Our target was a GxxExxY protein from the Parcubacteria group: MNTNLQIPANKKKEVGLLYPDLSFDVVGLCYKVHNEVGKFAREKQYADLLEQKLKEAGIIYKREYRIGDTNNIVDFLIEDKIILELKAKRFIPSGDFVQTQRYLQATGIKLGILVNFGSTYVRSHRIVRIENFNAKSSGLIRRY

The starting design was a 70-residue minibinder: MEKQTIESAKLFKDDDGEYILQVVLKSGYFIDYVFIPIDEDDVDGVTIDENNIKLNGKEITVEEILERIQ

Co-folded model of the target and the binder:
Amino acid sequence: MNTNLQIPANKKKEVGLLYPDLSFDVVGLCYKVHNEVGKFAREKQYADLLEQKLKEAGIIYKREYRIGDTNNIVDFLIEDKIILELKAKRFIPSGDFVQTQRYLQATGIKLGILVNFGSTYVRSHRIVRIENFNAKSSGLIRRY
Amino acid sequence: MEKQTIESAKLFKDDDGEYILQVVLKSGYFIDYVFIPIDEDDVDGVTIDENNIKLNGKEITVEEILERIQ
């Protein structure tokens, strides 16, 4: 089960805990998308419907946000605070987590969320930027 | 306000051959992934006993990890 079943209403600031309310709201919209579309759609279909729901919720976002002058494009940048990456896989490999970490380093954004739609339940994973992350430049910032 | 604690950790080698220490932090209802690069010279010194992480015999504490988060 994901963290949405344990909603911490009125939770006070915690050391190291980034954007709990915003991230909860965004992940909640991802659940609504998955409930409407199911697990067999393609990433673009999830992204298209999620964009609609972000607009309806009044959440500010950039879609297909390019990182600097690179060819790396993240699916969503939410309120200039959260990088959101959508996946439609059976499972998310460690390479996708590490790549999201590298996007955080390159942008200075503090929180990334990987959301997988490709299973019976949405799975979301929070990834936090760390100071002084060393990443090899070859193969680190790639998007297809 | 709940403090973050270490839920789990593992050491793995990424696709580029770099050693990465994955630490999972828990704070109430939230699970945060942190990825810490480990120099090749230090890899043999990493031990993980459930959620107790040591590097060359010295415990890597939650506080030390949080100092790396920005």

The site centred on the target strand from Ser124 to Ile130, flanked by a helix bearing Phe97, Val98 and Arg102 and a loop bearing Leu17. The binder laid its third strand alongside, pairing backbone to backbone. None of these binders was made or assayed, and every structure and outcome is a prediction. Each candidate carried mutations in the binder and was compared with the baseline, the best design up to that point.

## Candidate 1

With leucine in place of Tyr33 and tyrosine in place of Gln70, this candidate scored far below the start. Tyr33 had rested against target Phe97, His125 and Ile127, whereas Gln70 only grazed the target. No reliable binding arrangement emerged, so blaming the lost ring remains an inference.

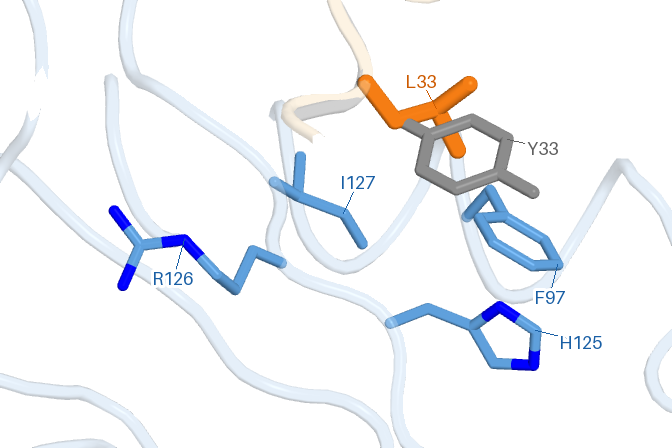
Leucine (new, orange) in place of Tyr33 (old, gray), overlaid on the earlier pose, with target Phe97, His125 and Ile127 in blue. Dashes in these pictures mark polar contacts in a single prediction; the description keeps to bonds found in a majority of the models.

## Candidate 2

Tyrosine in place of Gly17, with methionine in place of Phe30, was predicted to be severely damaging. Phe30 had touched target Leu17, Pro20 and Arg126. Gly17 had no lasting contact, though replacing a glycine can strain a fold. The complex was too uncertain to explain the loss.

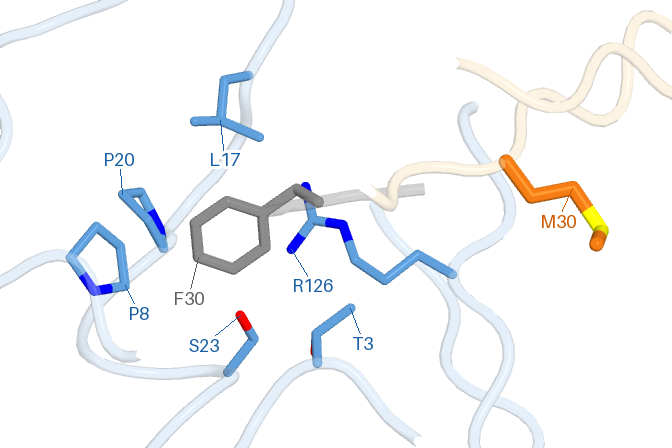
Methionine in place of Phe30, overlaid on the earlier pose, with target Leu17, Pro20 and Arg126.

## Candidate 3

Next came phenylalanine in place of Gln4 and alanine in place of Arg68. The pair ranked far higher and became the baseline. Ala68 stayed against target Ile130, added Phe133, and traded a backbone hydrogen bond with Glu131 for one to Lys136. Phe4 merely brushed the target.

The binder also shifted, bringing its Val34 onto target Val128, its Phe35 onto target Val98, and its Glu18 into a salt bridge with target Arg129. Removing the long arginine may have allowed a snugger fit, although neither mutation was tried alone.

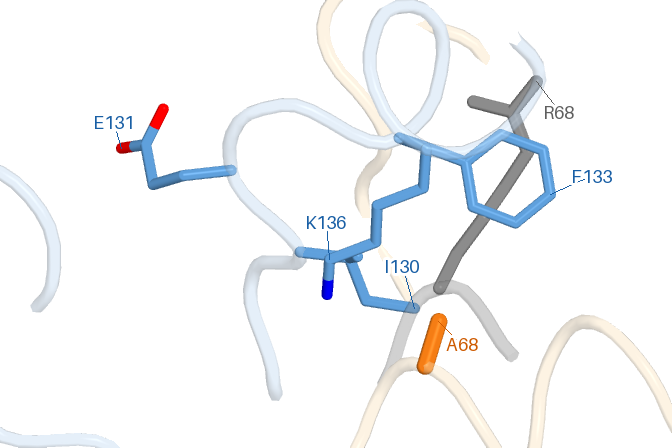
Alanine in place of Arg68, with target Ile130, Glu131, Phe133 and Lys136.

## Candidate 4

Glycine in place of both Phe12 and Ala68 was expected to reduce affinity. Position 12 lost its hold on target Val98, and position 68 left target Phe133 and only skimmed Ile130. Both mutations removed nonpolar surface, and glycine may also have loosened the binder's strand and helix.

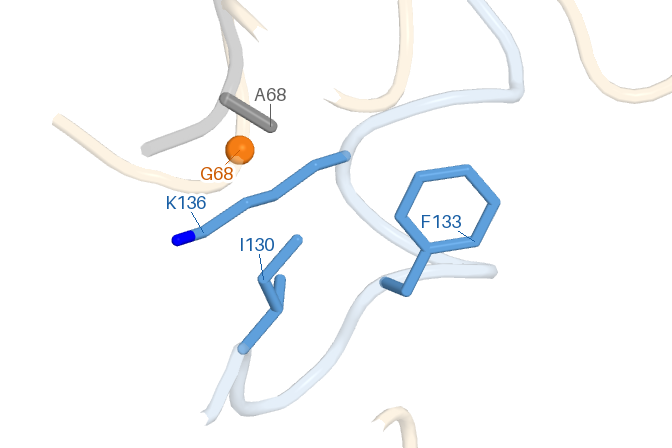
Glycine in place of Ala68, with target Ile130, Phe133 and Lys136.

## Candidate 5

Leucine in place of Phe12, with lysine in place of Ala68, ranked far lower. Leu12 missed target Val98, while Lys68 restored the backbone bond to target Glu131. The binder moved, losing Phe35's backbone bonds to target Val128 and Ile130 and the salt bridge to target Arg129. Perhaps lysine, like arginine, was too long here.

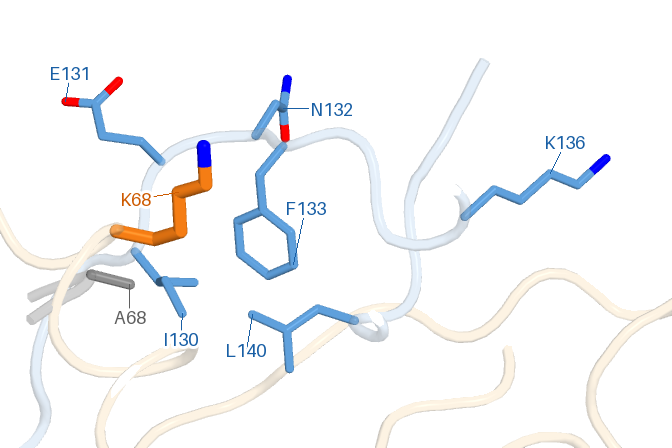
Lysine in place of Ala68, with target Ile130, Glu131 and Phe133.

## Candidate 6

Glutamate in place of Phe30 and histidine in place of Tyr33 were together predicted to be advantageous, and both were carried forward. Glu30 still leaned on target Arg126 but now also formed a salt bridge with it. His33 kept the backbone pairing and the packing against target Phe97 and His125, gave up Ile127, and gained a hydrogen bond to His125. Either polar interaction could have helped.

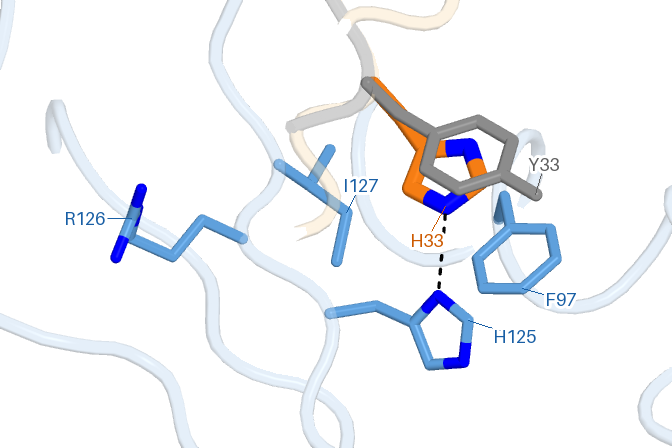
Histidine in place of Tyr33, with target Phe97, His125, Arg126 and Ile127.

## Candidate 7

With tyrosine in place of Glu30 and phenylalanine in place of His33, the design scored far below the baseline and could not be placed reliably. The charge facing target Arg126 and the hydrogen-bonding ring facing target His125 were both gone. Earlier designs had managed with Phe30 and Tyr33, so one possibility is that the ring at 33 needed a polar group.

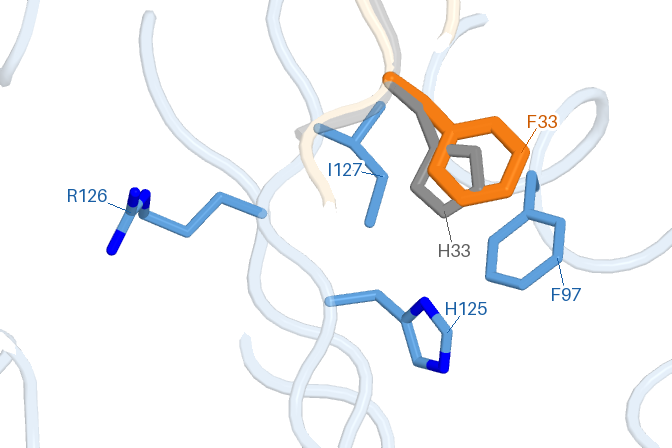
Phenylalanine in place of His33, overlaid on the earlier pose, with target Phe97 and His125.

## Candidate 8

Asparagine in place of Phe35, with glutamine in place of Ile65, was expected to reduce affinity sharply. Phe35 had nestled among target Phe97, Val98, Gln101 and Ile127, and Ile65 had met target Phe133. Polar amides probably suited these largely greasy surfaces poorly, though no dependable complex was available to inspect.

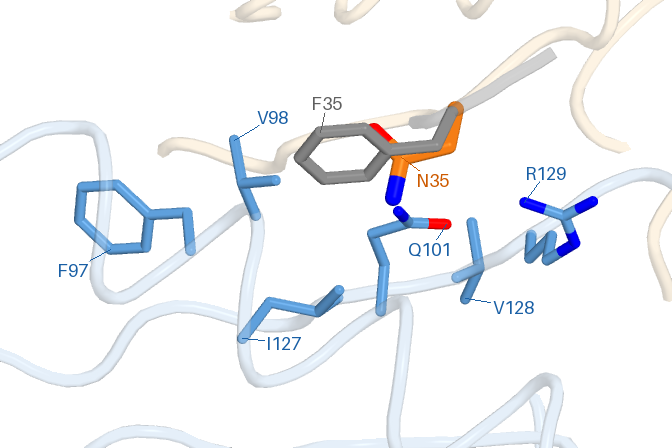
Asparagine in place of Phe35, overlaid on the earlier pose, with target Phe97, Val98, Gln101 and Ile127.

## Candidate 9

Tryptophan in place of Asp32 and valine in place of Pro37 gave a better predicted binder, which became the baseline. Position 32 surrendered its salt bridge to target Arg126, but the broad ring spread across target Leu17, Leu111, Arg126 and Val128. Pro37 had touched target Arg129; valine, which has the backbone NH that proline lacks, hydrogen-bonded to the backbone of target Ile130 and lay against Glu131. Greater burial and longer strand pairing may both have contributed.

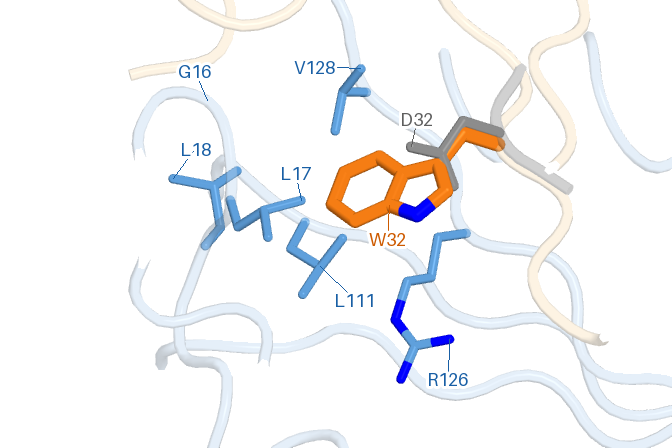
Tryptophan in place of Asp32, with target Leu17, Leu111, Arg126 and Val128.

## Candidate 10

Histidine in place of Asp42, with tyrosine in place of Ile60, ranked about level, so the baseline stood. Position 42 lost its hydrogen bond to target Asn134, while Tyr60 kept target Phe133 and reached Ala135. The adjoining binder loop added backbone bonds to target Lys136 and Ser138, without net benefit.

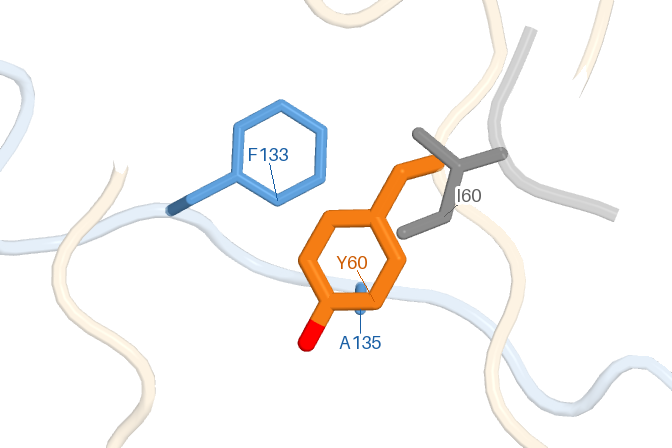
Tyrosine in place of Ile60, the old binder overlaid on the new pose, with target Phe133 and Ala135.

## Candidate 11

Alanine in place of Asp16 and arginine in place of Lys58 were predicted to be tolerated, but were not kept. The salt bridge from Asp16 to target Arg102 vanished, and Arg58 made only glancing contacts, suggesting that this bridge was dispensable.

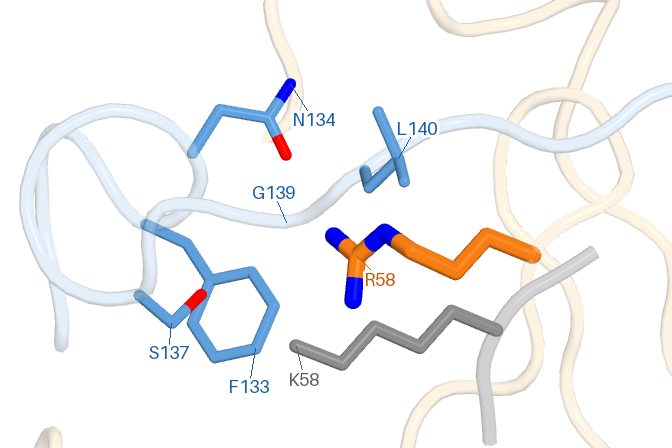
Arginine in place of Lys58, with target Phe133, Asn134 and Ser137.

## Candidate 12

Tryptophan in place of both His33 and Ile36 made a far poorer predicted binder, with no trustworthy placement. His33 had fitted against target Phe97 and His125, and Ile36 against target Ile130 and Phe133. Such bulky replacements may have crowded the paired strands apart.

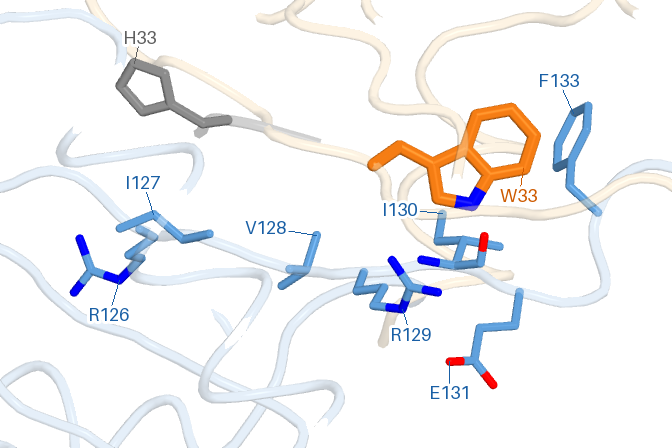
Tryptophan in place of His33, overlaid on the earlier pose, with target Arg126 through Glu131 and Phe133.

## Candidate 13

With histidine in place of Asp16 and proline in place of Ile31, the candidate scored alongside the baseline, which remained. His16 exchanged the salt bridge to target Arg102 for a hydrogen bond and packing. Proline often disrupts strands, but here it retained the backbone bond to target Arg126, presumably through its carbonyl, and touched His125.

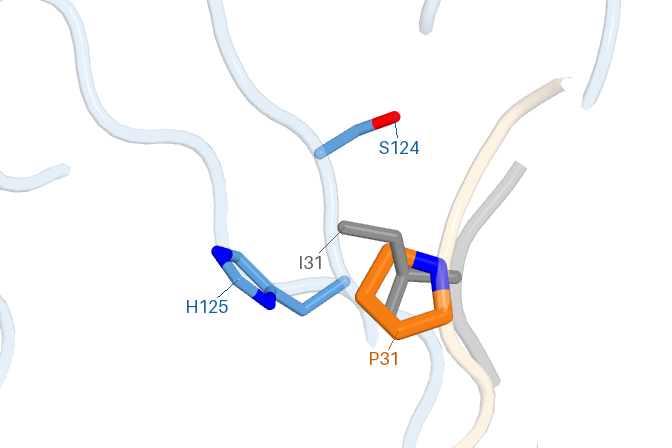
Proline in place of Ile31, with target Ser124 and His125.

## Candidate 14

Tyrosine in place of Lys3 and glutamine in place of Leu66 left the ranking essentially unchanged and were not retained. Neither original residue had engaged the target consistently. Tyr3 now reached target Asn10 and Gln66 target Leu17, while binder Tyr29 left target Pro8. These peripheral contacts apparently counted for little.

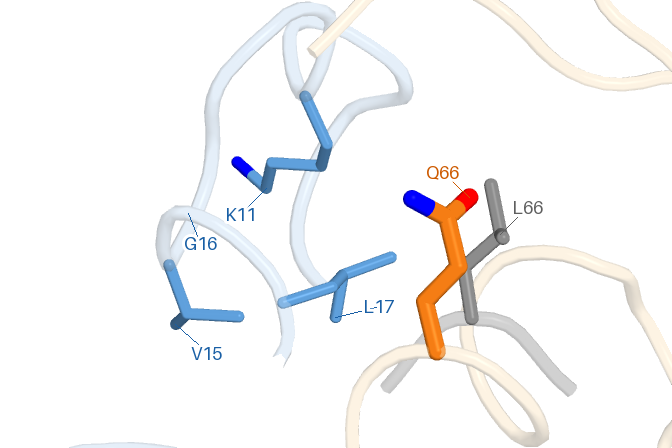
Glutamine in place of Leu66, with target Val15, Gly16 and Leu17.

## Candidate 15

Threonine in place of Tyr29, with valine in place of Leu66, was predicted to be neutral, and the baseline held. Position 29 let go of target Pro8, while binder Val66 and Phe4 settled against target Leu17, possibly in compensation.

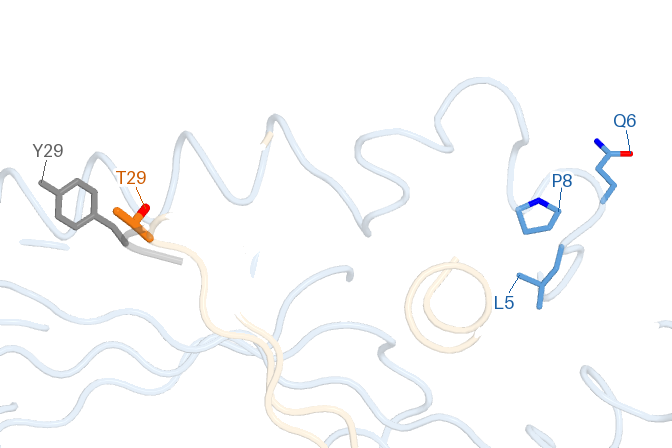
Threonine in place of Tyr29, with target Leu5, Gln6 and Pro8.

## Candidate 16

Isoleucine in place of Trp32 and arginine in place of Val37 ranked about equal to the baseline and did not replace it. Ile32 reached only target Arg126. Arg37 preserved the backbone bond to target Ile130, adding a salt bridge to Glu131 and hydrogen bonds to Glu131 and Asn132. Those polar gains may have offset the lost tryptophan packing.

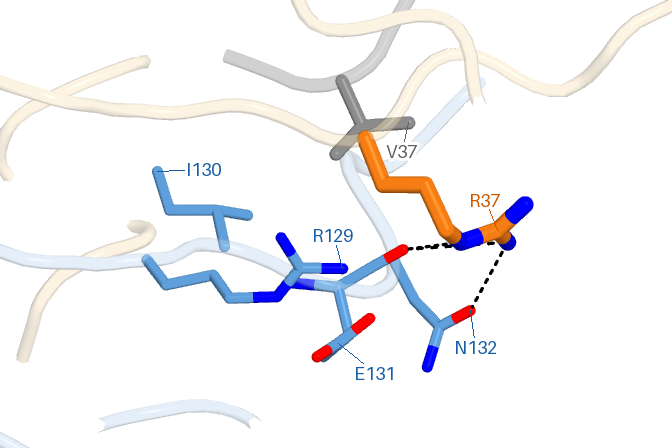
Arginine in place of Val37, with target Ile130, Glu131 and Asn132.

## Candidate 17

Aspartate in place of Glu18, with leucine in place of Ile65, was expected to leave affinity about the same and was not adopted. The shorter acid lost the salt bridge to target Arg129, while Leu65 sat more firmly on target Phe133. The effects may have cancelled, or both been small.

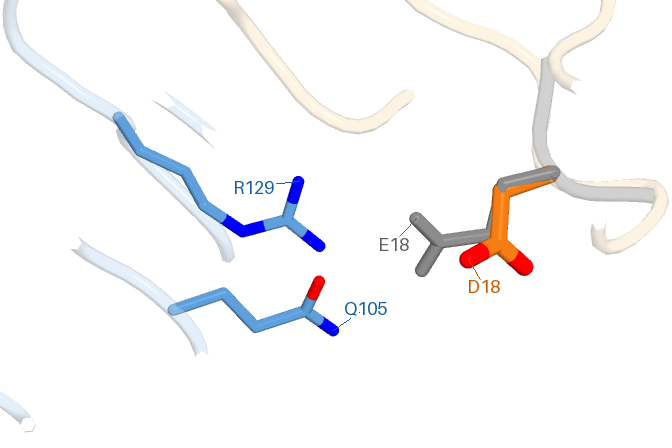
Aspartate in place of Glu18, with target Gln105 and Arg129.

## What the predictions favored

Candidate 9 was the best overall, ranking far higher than the start with a confidently modelled interface. It carried Phe4, Glu30, Trp32, His33, Val37 and Ala68: MEKFTIESAKLFKDDDGEYILQVVLKSGYEIWHVFIVIDEDDVDGVTIDENNIKLNGKEITVEEILEAIQ

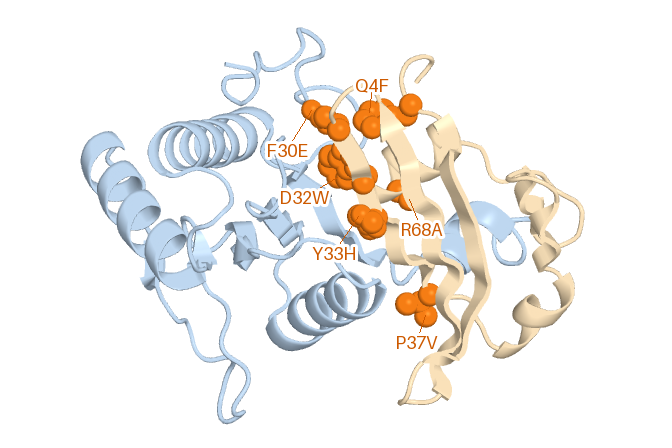
The final complex, with the target pale blue, the binder pale orange, and side chains differing from the start as orange spheres.

Because mutations came in pairs, the lessons for single positions are inferences. The predictions favored a binder strand, residues 31 to 37, paired with the backbone of target Arg126, Val128 and Ile130. In and beside that stretch, they preferred an acid at 30 near target Arg126, a broad hydrophobic ring at 32, a compact hydrogen-bonding ring at 33, phenylalanine at 35, and a free backbone NH at 37. Aliphatic residues at 34 and 36, with alanine at 68, covered the patch around target Ile130 and Phe133.

Changes to outlying loop contacts made little difference. The designs to avoid were those that put a long basic residue or glycine at 68 while shrinking Phe12, made 35 and 65 polar, or included leucine, phenylalanine or tryptophan at 33.